# Redesigning a Minibinder against a Flavobacterium Carboxypeptidase Regulatory-like Domain-Containing Protein

The target is a carboxypeptidase regulatory-like domain-containing protein from Flavobacterium; the sequence shown may be one domain of it.

Target sequence: MFSFLFLSAEKTYSQTKTLLGIVSDSLNTPLENANVLAKSLTEKPAIKFAIADNKGRFKIELQKGVPYEISVSYIGYKEQIFKLDGISCPENLNFKL

Starting binder sequence: MSEEFEVVDPEDAEFFYKLFKNLEKALEKLLKKSKLSKKQRQRIMRRAFMALIKEMREYQKKKN

All structures here are models, and all binding effects are predictions drawn from scoring those modelled interfaces, not measurements.

## Trial 1: Glu3Asp + Phe5Arg + Val7Leu

With the starting design as the baseline and first lead, Glu3Asp + Phe5Arg + Val7Leu is predicted to lower affinity for the target. The three residues lie on the binder's first strand, where their backbones hydrogen-bond with target Ile51, Phe49 and Ile47 respectively. In the variant, none of the three keeps a steady contact, and neighbouring Ser2 also loses its hold on target Phe58 and Lys59. One plausible reason is that the charged Arg5 is a poor substitute for an aromatic residue beside target Phe49, but the trial cannot separate the three mutations. The starting design remains the current lead.

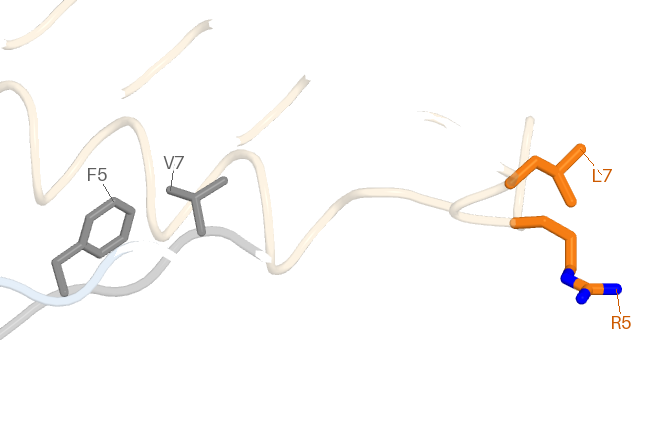
Close-up of Val7Leu and Phe5Arg, with the old binder laid onto the new pose; old side chains are gray, new ones orange and target residues blue, though none is close enough to be drawn. Throughout, dashed lines are the polar contacts of just the one model drawn; the text counts only contacts that most of the models share.

## Trial 2: Glu14Ser

It seems that Glu14Ser, when placed in the current lead, is inconsequential for predicted binding. Glu14, on the first helix, forms a salt bridge with target Lys39 and rests against target Pro45. Serine is shorter and uncharged, and it makes no steady contact with the target. The likely inference is that this salt bridge contributes little to the predicted affinity. The mutation is not carried forward.

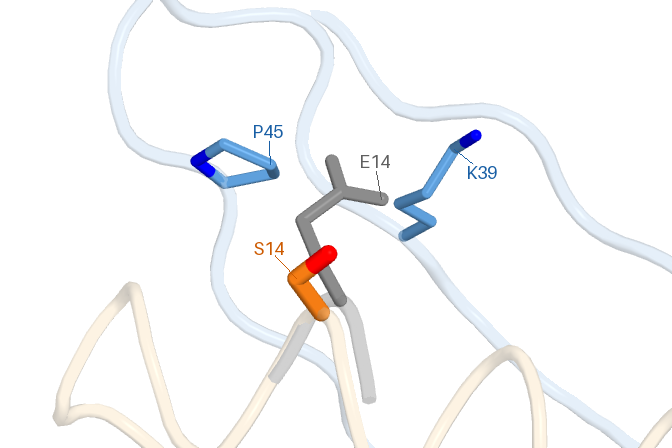
Close-up of Glu14Ser with target residues Lys39 and Pro45.

## Trial 3: Tyr17Glu

If the binder is given Tyr17Glu, it is expected to bind the target worse. Tyr17 sits on the first helix and lies against target Leu37, Lys39 and Ile47. Glu17 stays near Leu37 and gains a salt bridge with Lys39, but it gives up Ile47. Nearby, binder Gln42 exchanges its hydrogen bond to the backbone of target Asn33 for one to Tyr74. The loss probably reflects the replacement of a large aromatic surface by a charged group next to aliphatic residues, which one new salt bridge does not repay. Tyr17 stays in the current lead.

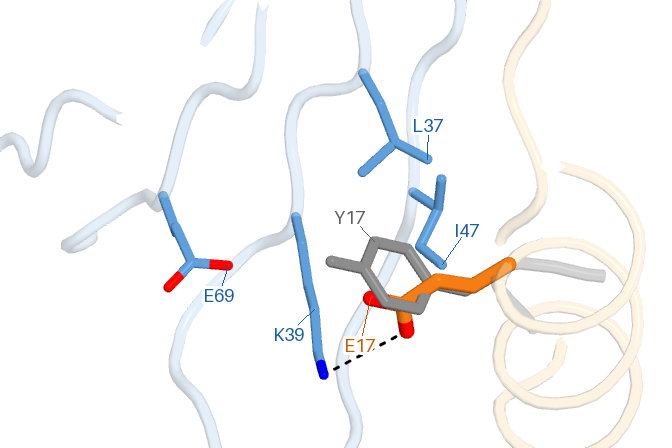
Close-up of Tyr17Glu with target residues Leu37, Lys39, Ile47 and Glu69.

## Trial 4: Glu3Val + Glu4Gly + Glu6Gln

In this model, Glu3Val + Glu4Gly + Glu6Gln renders the binder no more or less sticky toward the target. All three positions are on the first strand. Val3 keeps the backbone hydrogen bond with target Ile51, since that bond does not depend on the side chain. Gly4 loses Glu4's contact with target Lys59 and only grazes Phe49 and Ala50. Gln6 stays against target Lys48 and hydrogen-bonds to it, so a polar side chain can apparently stand in for a charged one there, at least in this combination. The current lead is unchanged.

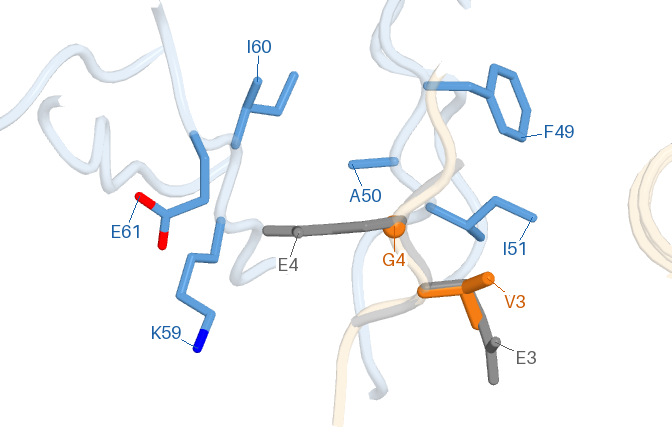
Close-up of Glu3Val and Glu4Gly with target residues Phe49, Ala50, Ile51, Lys59, Ile60 and Glu61.

## Trial 5: Phe5Trp + Glu6Tyr + Arg43His

The Phe5Trp + Glu6Tyr + Arg43His variant is predicted to bind less strongly. Phe5 and Glu6 are on the first strand, Arg43 on the second helix. Trp5 loses the backbone hydrogen bond with target Phe49, and the matching bond between binder Glu3 and target Ile51 goes too. Tyr6 leaves target Lys48 for slight contact with Ala46 and Ile47. Position 43 makes only marginal contact with target Asn33 before and after. The larger aromatic side chains may disturb the strand pairing, though the trial does not show which one matters. None of the mutations is kept.

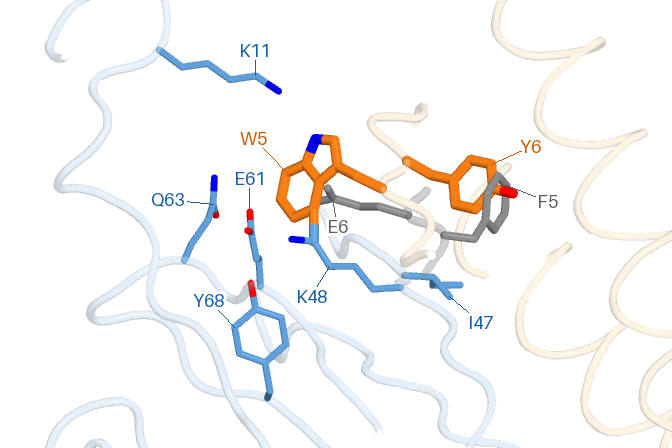
Close-up of Phe5Trp and Glu6Tyr, with the old binder laid onto the new pose and target residues Lys11, Ile47, Lys48, Glu61, Gln63 and Tyr68.

## Trial 6: Phe49Val

With the current lead as the baseline, Phe49Val is predicted to raise affinity for the target by a large margin. Binder Phe49, on the second helix, lies against target Asn35 and target Phe49. Val49 keeps the contact with target Phe49 but releases Asn35. Elsewhere, binder Phe16 now reaches target Ile47 and Phe49, and Glu4 forms a salt bridge with Lys59, while Glu14, Lys21 and Glu28 each lose a contact. The smaller valine perhaps leaves room for neighbouring residues to settle against the target. Phe49Val is carried forward in the new current lead.

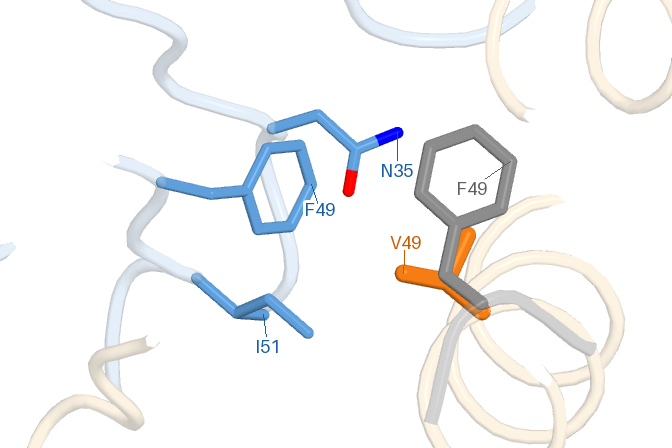
Close-up of Phe49Val with target residues Asn35, Phe49 and Ile51.

## Trial 7: Glu6Asp + Val8Glu

It seems that Glu6Asp + Val8Glu, when placed in the current lead, is favorable to predicted binding. Position 6 is on the first strand and position 8 in the loop after it. Asp6 preserves Glu6's salt bridge with target Lys48. Val8 only brushes target Ala46, whereas Glu8 adds a second salt bridge with Lys48. Binder Phe5 loses its side-chain contact with target Phe49. The extra negative charge beside a lysine is a reasonable explanation, although the two mutations are not tested apart. Both are carried forward, joining Val49.

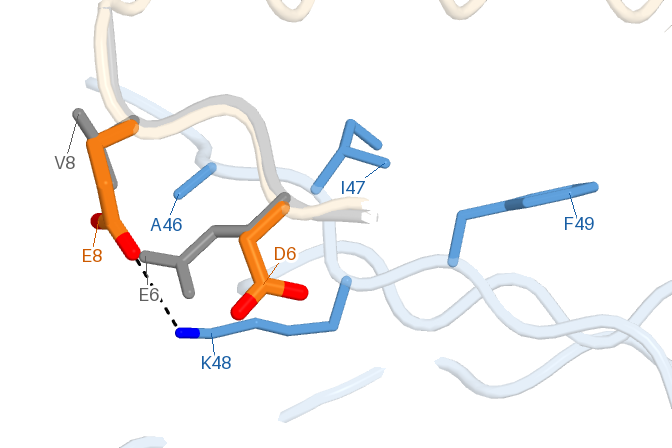
Close-up of Glu6Asp and Val8Glu with target residues Ala46, Ile47, Lys48 and Phe49.

## Trial 8: Phe5Leu + Tyr17Phe + Glu24Pro

If the binder is given Phe5Leu + Tyr17Phe + Glu24Pro, it is expected to bind the target far worse. In the current lead, Phe5 pairs through its backbone with target Phe49, Tyr17 covers target Leu37 and Ile47, and Glu24 hydrogen-bonds to target Ser73. The variant has no reliably modelled binding position, so its new contacts cannot be read. Proline within a helix is a likely source of disruption, but the blame cannot be assigned with certainty. The current lead stands.

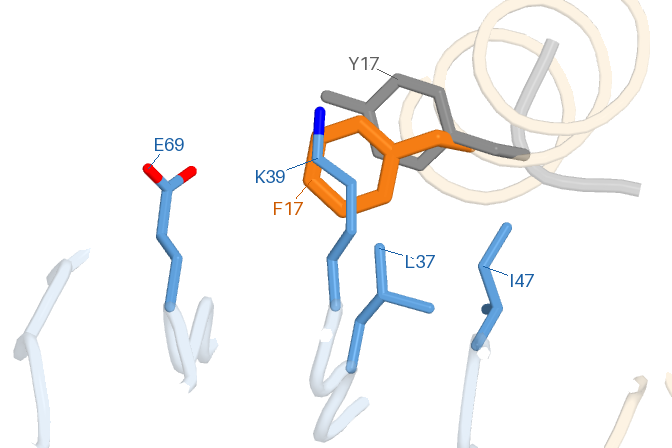
Close-up of Tyr17Phe with target residues Leu37, Lys39, Ile47 and Glu69.

## Trial 9: Ser2His

In this model, Ser2His renders the binder no more or less sticky toward the target. Ser2, in the loop before the first strand, touches target Phe58 and hydrogen-bonds to the backbone of Lys59. His2 gives up both interactions and rests against Lys59 instead. The new contact may roughly offset what is lost, leaving little net change. Ser2 is retained.

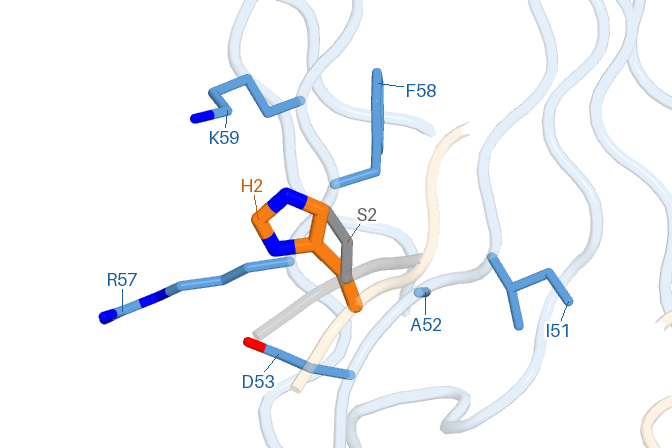
Close-up of Ser2His with target residues Ile51, Ala52, Asp53, Arg57, Phe58 and Lys59.

## Trial 10: Val7Met

The Val7Met variant is predicted to bind less strongly. Val7, on the first strand, holds target Ile47 in two ways: by a backbone hydrogen bond and by side-chain contact. Met7 keeps the first and loses the second. Because this is a single mutation, the predicted cost belongs to the side chain; the longer, more flexible methionine seems to suit this spot less well than compact valine. The current lead keeps Val7.

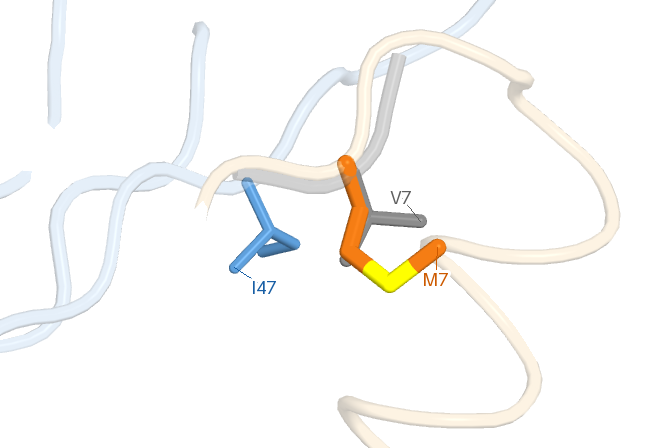
Close-up of Val7Met with target residue Ile47.

## Trial 11: Glu4Gly

With the current lead as the baseline, Glu4Gly is predicted to keep affinity for the target at baseline. Glu4, on the first strand, now forms a salt bridge with target Lys59. Gly4 has no side chain to do so and makes only faint contact with Phe49 and Ala50; binder Glu3 also loses its side-chain contact with target Ile51. The salt bridge therefore appears dispensable. The current lead keeps Glu4.

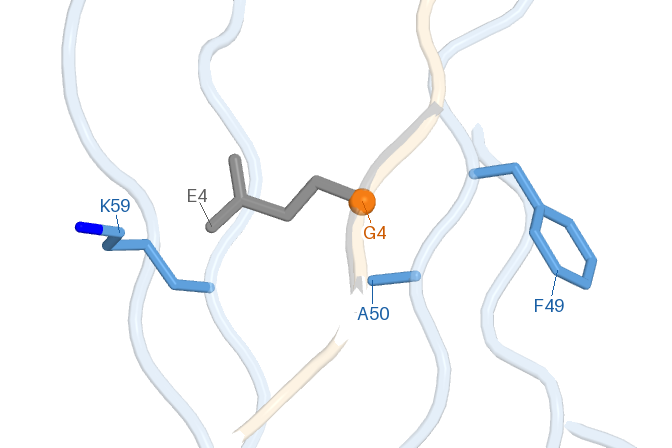
Close-up of Glu4Gly with target residues Phe49, Ala50 and Lys59.

## Trial 12: Asp6Glu + Lys39Leu

It seems that Asp6Glu + Lys39Leu, when placed in the current lead, is strongly unfavorable to predicted binding. Glu6 keeps Asp6's salt bridge with target Lys48. Binder Lys39, on the second helix, has slight contact with target Glu32 and Tyr74, and Leu39 has none. The salt bridges from binder Glu4 to Lys59 and from Glu8 to Lys48 also disappear. Losing a positive charge near Glu32 may contribute, but these contacts do not fully explain so large a drop. Neither mutation is kept.

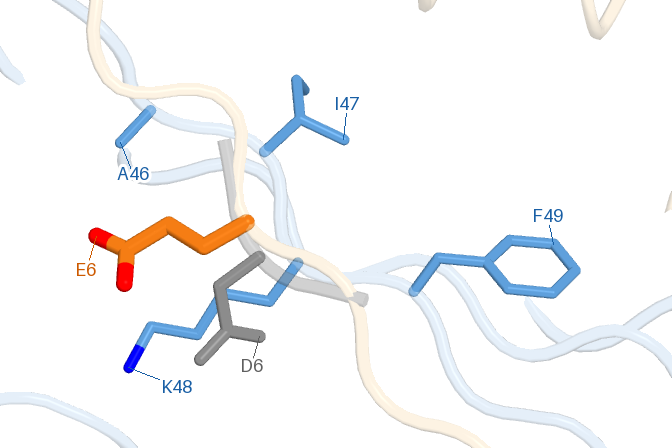
Close-up of Asp6Glu with target residues Ala46, Ile47, Lys48 and Phe49.

## Trial 13: Pro10Val + Phe20Met + Met45Phe

If the binder is given Pro10Val + Phe20Met + Met45Phe, it is expected to bind the target far worse. Pro10 and Phe20 are on the first helix, Met45 on the second. In the current lead they lie against, respectively, target Lys44; target Asn35, Leu37 and Phe49; and target Ile75. The variant's placement on the target is too uncertain to interpret. Removing the aromatic ring at position 20 is one possible cause among three. The current lead is unchanged.

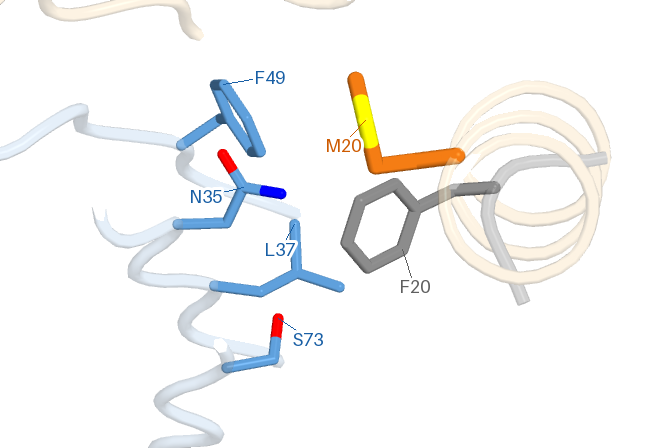
Close-up of Phe20Met with target residues Asn35, Leu37, Phe49 and Ser73.

## Trial 14: Glu24Ile + Lys39Leu + Gln42Ala

In this model, Glu24Ile + Lys39Leu + Gln42Ala renders the binder far less sticky toward the target. Ile24 exchanges Glu24's hydrogen bond with target Ser73 for contact with Asn35. Leu39 again loses the slight contact with Glu32 and Tyr74. On the second helix, Gln42 hydrogen-bonds to the backbone of target Asn33 and Ile75; Ala42 cannot, and keeps only Tyr74. The loss of polar side chains where the target offers hydrogen-bonding partners is a likely factor, with the shares of the three unresolved. All are dropped.

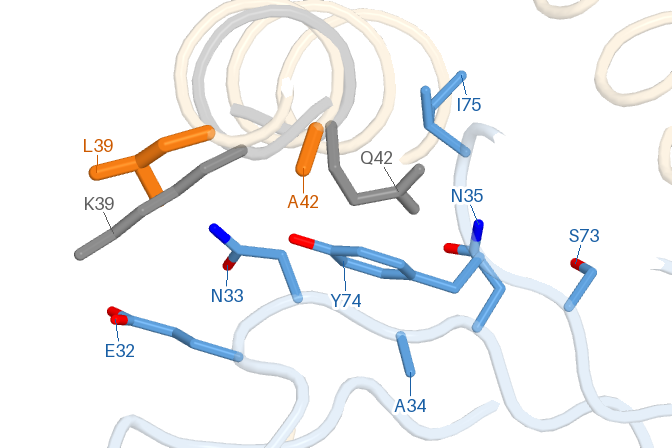
Close-up of Gln42Ala and Lys39Leu with target residues Glu32, Asn33, Ala34, Asn35, Ser73, Tyr74 and Ile75.

## Trial 15: Ser2Met + Glu4Ile + Phe15Arg

The Ser2Met + Glu4Ile + Phe15Arg variant is predicted to bind more strongly. Met2 reaches across target Asp53, Arg57, Phe58 and Lys59, a broader contact than Ser2 makes. Ile4 gives up the salt bridge with Lys59 for light contact with Phe49, Ala50 and Lys59. Position 15, on the first helix, has no steady target contact before or after. Met2's larger nonpolar surface is the most visible gain, but the trial does not isolate it. All three mutations are carried forward, alongside Asp6, Glu8 and Val49.

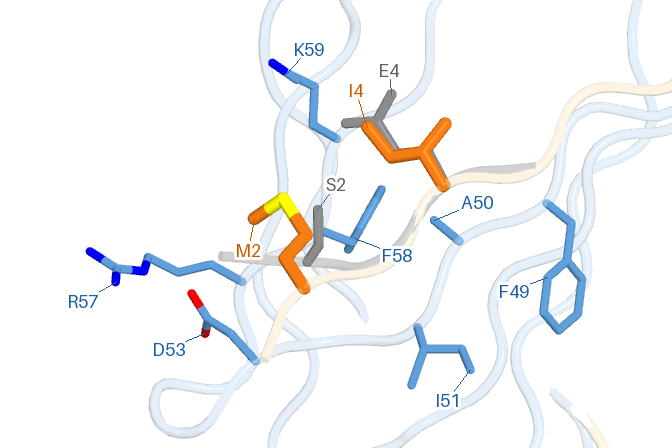
Close-up of Ser2Met and Glu4Ile with target residues Phe49, Ala50, Ile51, Asp53, Arg57, Phe58 and Lys59.

## Trial 16: Phe5Leu + Lys21Arg + Lys38Pro

With the current lead as the baseline, Phe5Leu + Lys21Arg + Lys38Pro is predicted to lower affinity for the target. Leu5 keeps the backbone hydrogen bond with target Phe49 but loses the side-chain contact. Arg21 preserves Lys21's salt bridge with target Glu79, as its like charge would suggest. At the second helix, Pro38 has only weak contact where Lys38 lies firmly against Gly76 and Tyr77. Less side-chain surface at positions 5 and 38 may explain the result, without a clear division between them. The current lead stands.

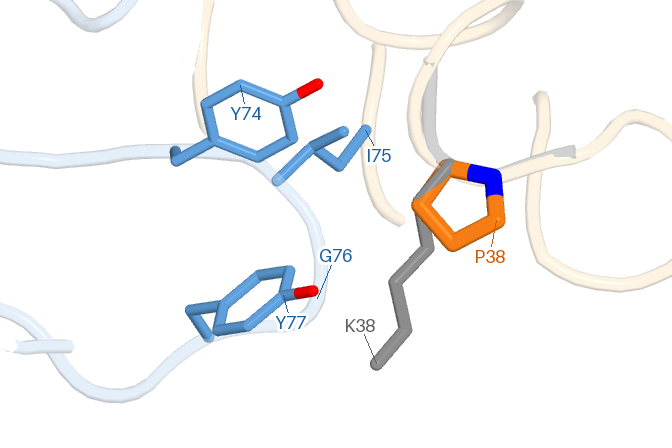
Close-up of Lys38Pro with target residues Tyr74, Ile75, Gly76 and Tyr77.

## Trial 17: Phe5Trp + Phe20Gln

It seems that Phe5Trp + Phe20Gln, when placed in the current lead, is strongly unfavorable to predicted binding. Phe5 contacts target Phe49 through both backbone and side chain; Phe20 covers target Asn35, Leu37 and Phe49. The variant yields no trustworthy bound arrangement. Polar glutamine is probably a poor replacement for phenylalanine beside Leu37 and Phe49, though Trp5 may share the blame. Both phenylalanines stay.

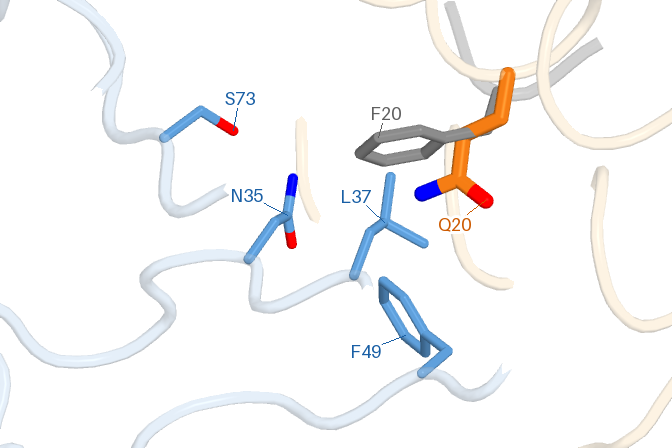
Close-up of Phe20Gln with target residues Asn35, Leu37, Phe49 and Ser73.

## Trial 18: Asn64Gln

If the binder is given Asn64Gln, it is expected to bind the target no differently. Position 64 is the binder's last residue, in a loop without steady target contact in either version. Exchanging one polar amide for a slightly longer one away from the interface would be expected to change little. Asn64 is retained.

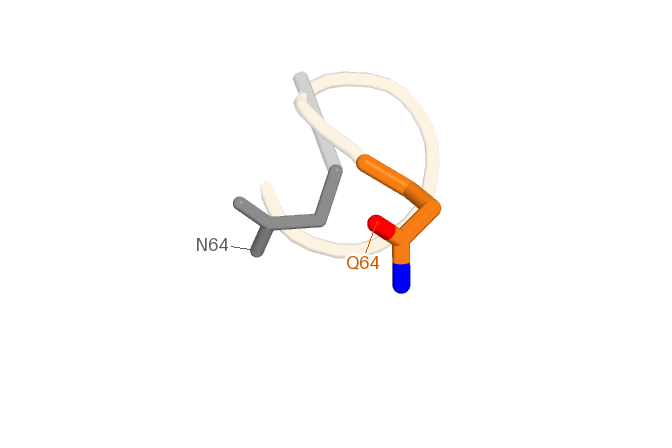
Close-up of Asn64Gln, with no target residue close enough to be drawn.

## Trial 19: Met1Val + Val7Tyr + Phe16Trp

In this model, Met1Val + Val7Tyr + Phe16Trp renders the binder far less sticky toward the target. Val1 changes an already slight contact. Tyr7 keeps the backbone hydrogen bond with target Ile47 but loses the side-chain contact, and Trp16 no longer reaches Phe49 and only skims Ile47. New polar contacts from binder Glu14, Lys21 and Glu24 do not compensate. The bulkier side chains at positions 7 and 16 perhaps fit poorly, but their effects are not separated. The mutations are not carried forward.

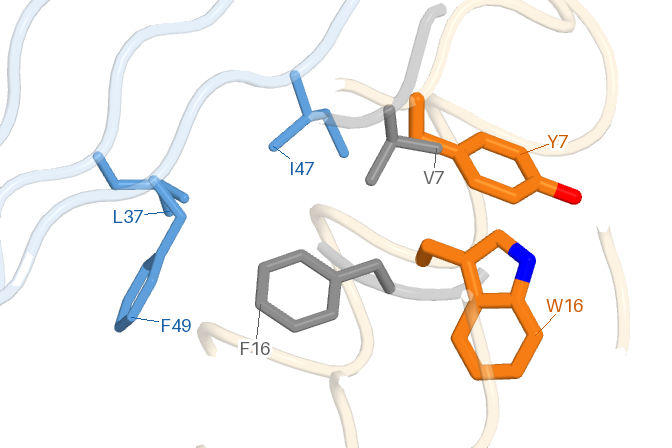
Close-up of Val7Tyr and Phe16Trp with target residues Leu37, Ile47 and Phe49.

## The final design

The lead from trial 15 is the overall best. It carries Ser2Met, Glu4Ile, Glu6Asp, Val8Glu, Phe15Arg and Phe49Val, and is predicted to bind far more strongly than the starting design, with a confidently modelled interface.

Final binder sequence: MMEIFDVEDPEDAERFYKLFKNLEKALEKLLKKSKLSKKQRQRIMRRAVMALIKEMREYQKKKN

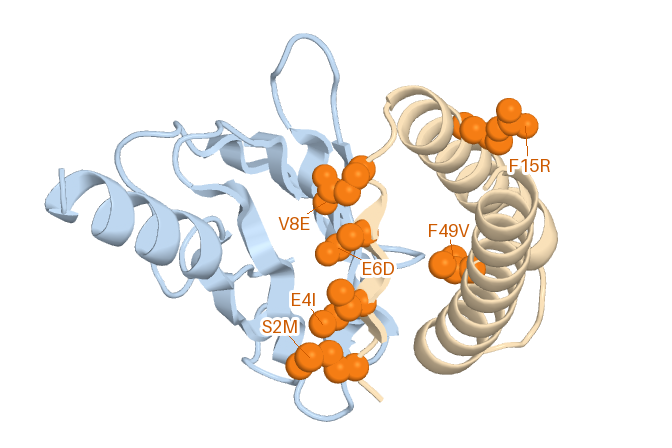
The whole final complex, with the target in pale blue, the binder in pale orange and the side chains that differ from the start as orange spheres.

## What this target wants from a binder

The predictions favor a first strand that pairs with the target's edge through the backbones of residues 3, 5 and 7. Valine is the best choice seen at position 7: methionine alone is predicted to cost affinity, and leucine and tyrosine appear only in weaker combinations. Phenylalanine is likewise favored at position 5, although its replacements are never tested alone.

Between the helices and the target's nonpolar surface, the predictions favor Tyr17, Phe20 and Phe16, facing target Leu37, Ile47 and Phe49. Glutamate at 17 is predicted to be unfavorable on its own; the evidence at 16 and 20 comes from combinations. Position 49 calls for a small nonpolar side chain, and valine over phenylalanine is the clearest single predicted gain.

Charge and polarity matter selectively. Acidic residues at 6 and 8 suit target Lys48, while the salt bridges from Glu14 and Glu4 appear dispensable. Gln42 and Lys39 are best kept, since their replacements occur only in combinations predicted to be much weaker. At position 2, methionine is promising but not isolated. The main things to avoid, as the predictions have it, are longer or bulkier side chains than valine at position 7, an acidic one at position 17 and, more tentatively, proline within the helices.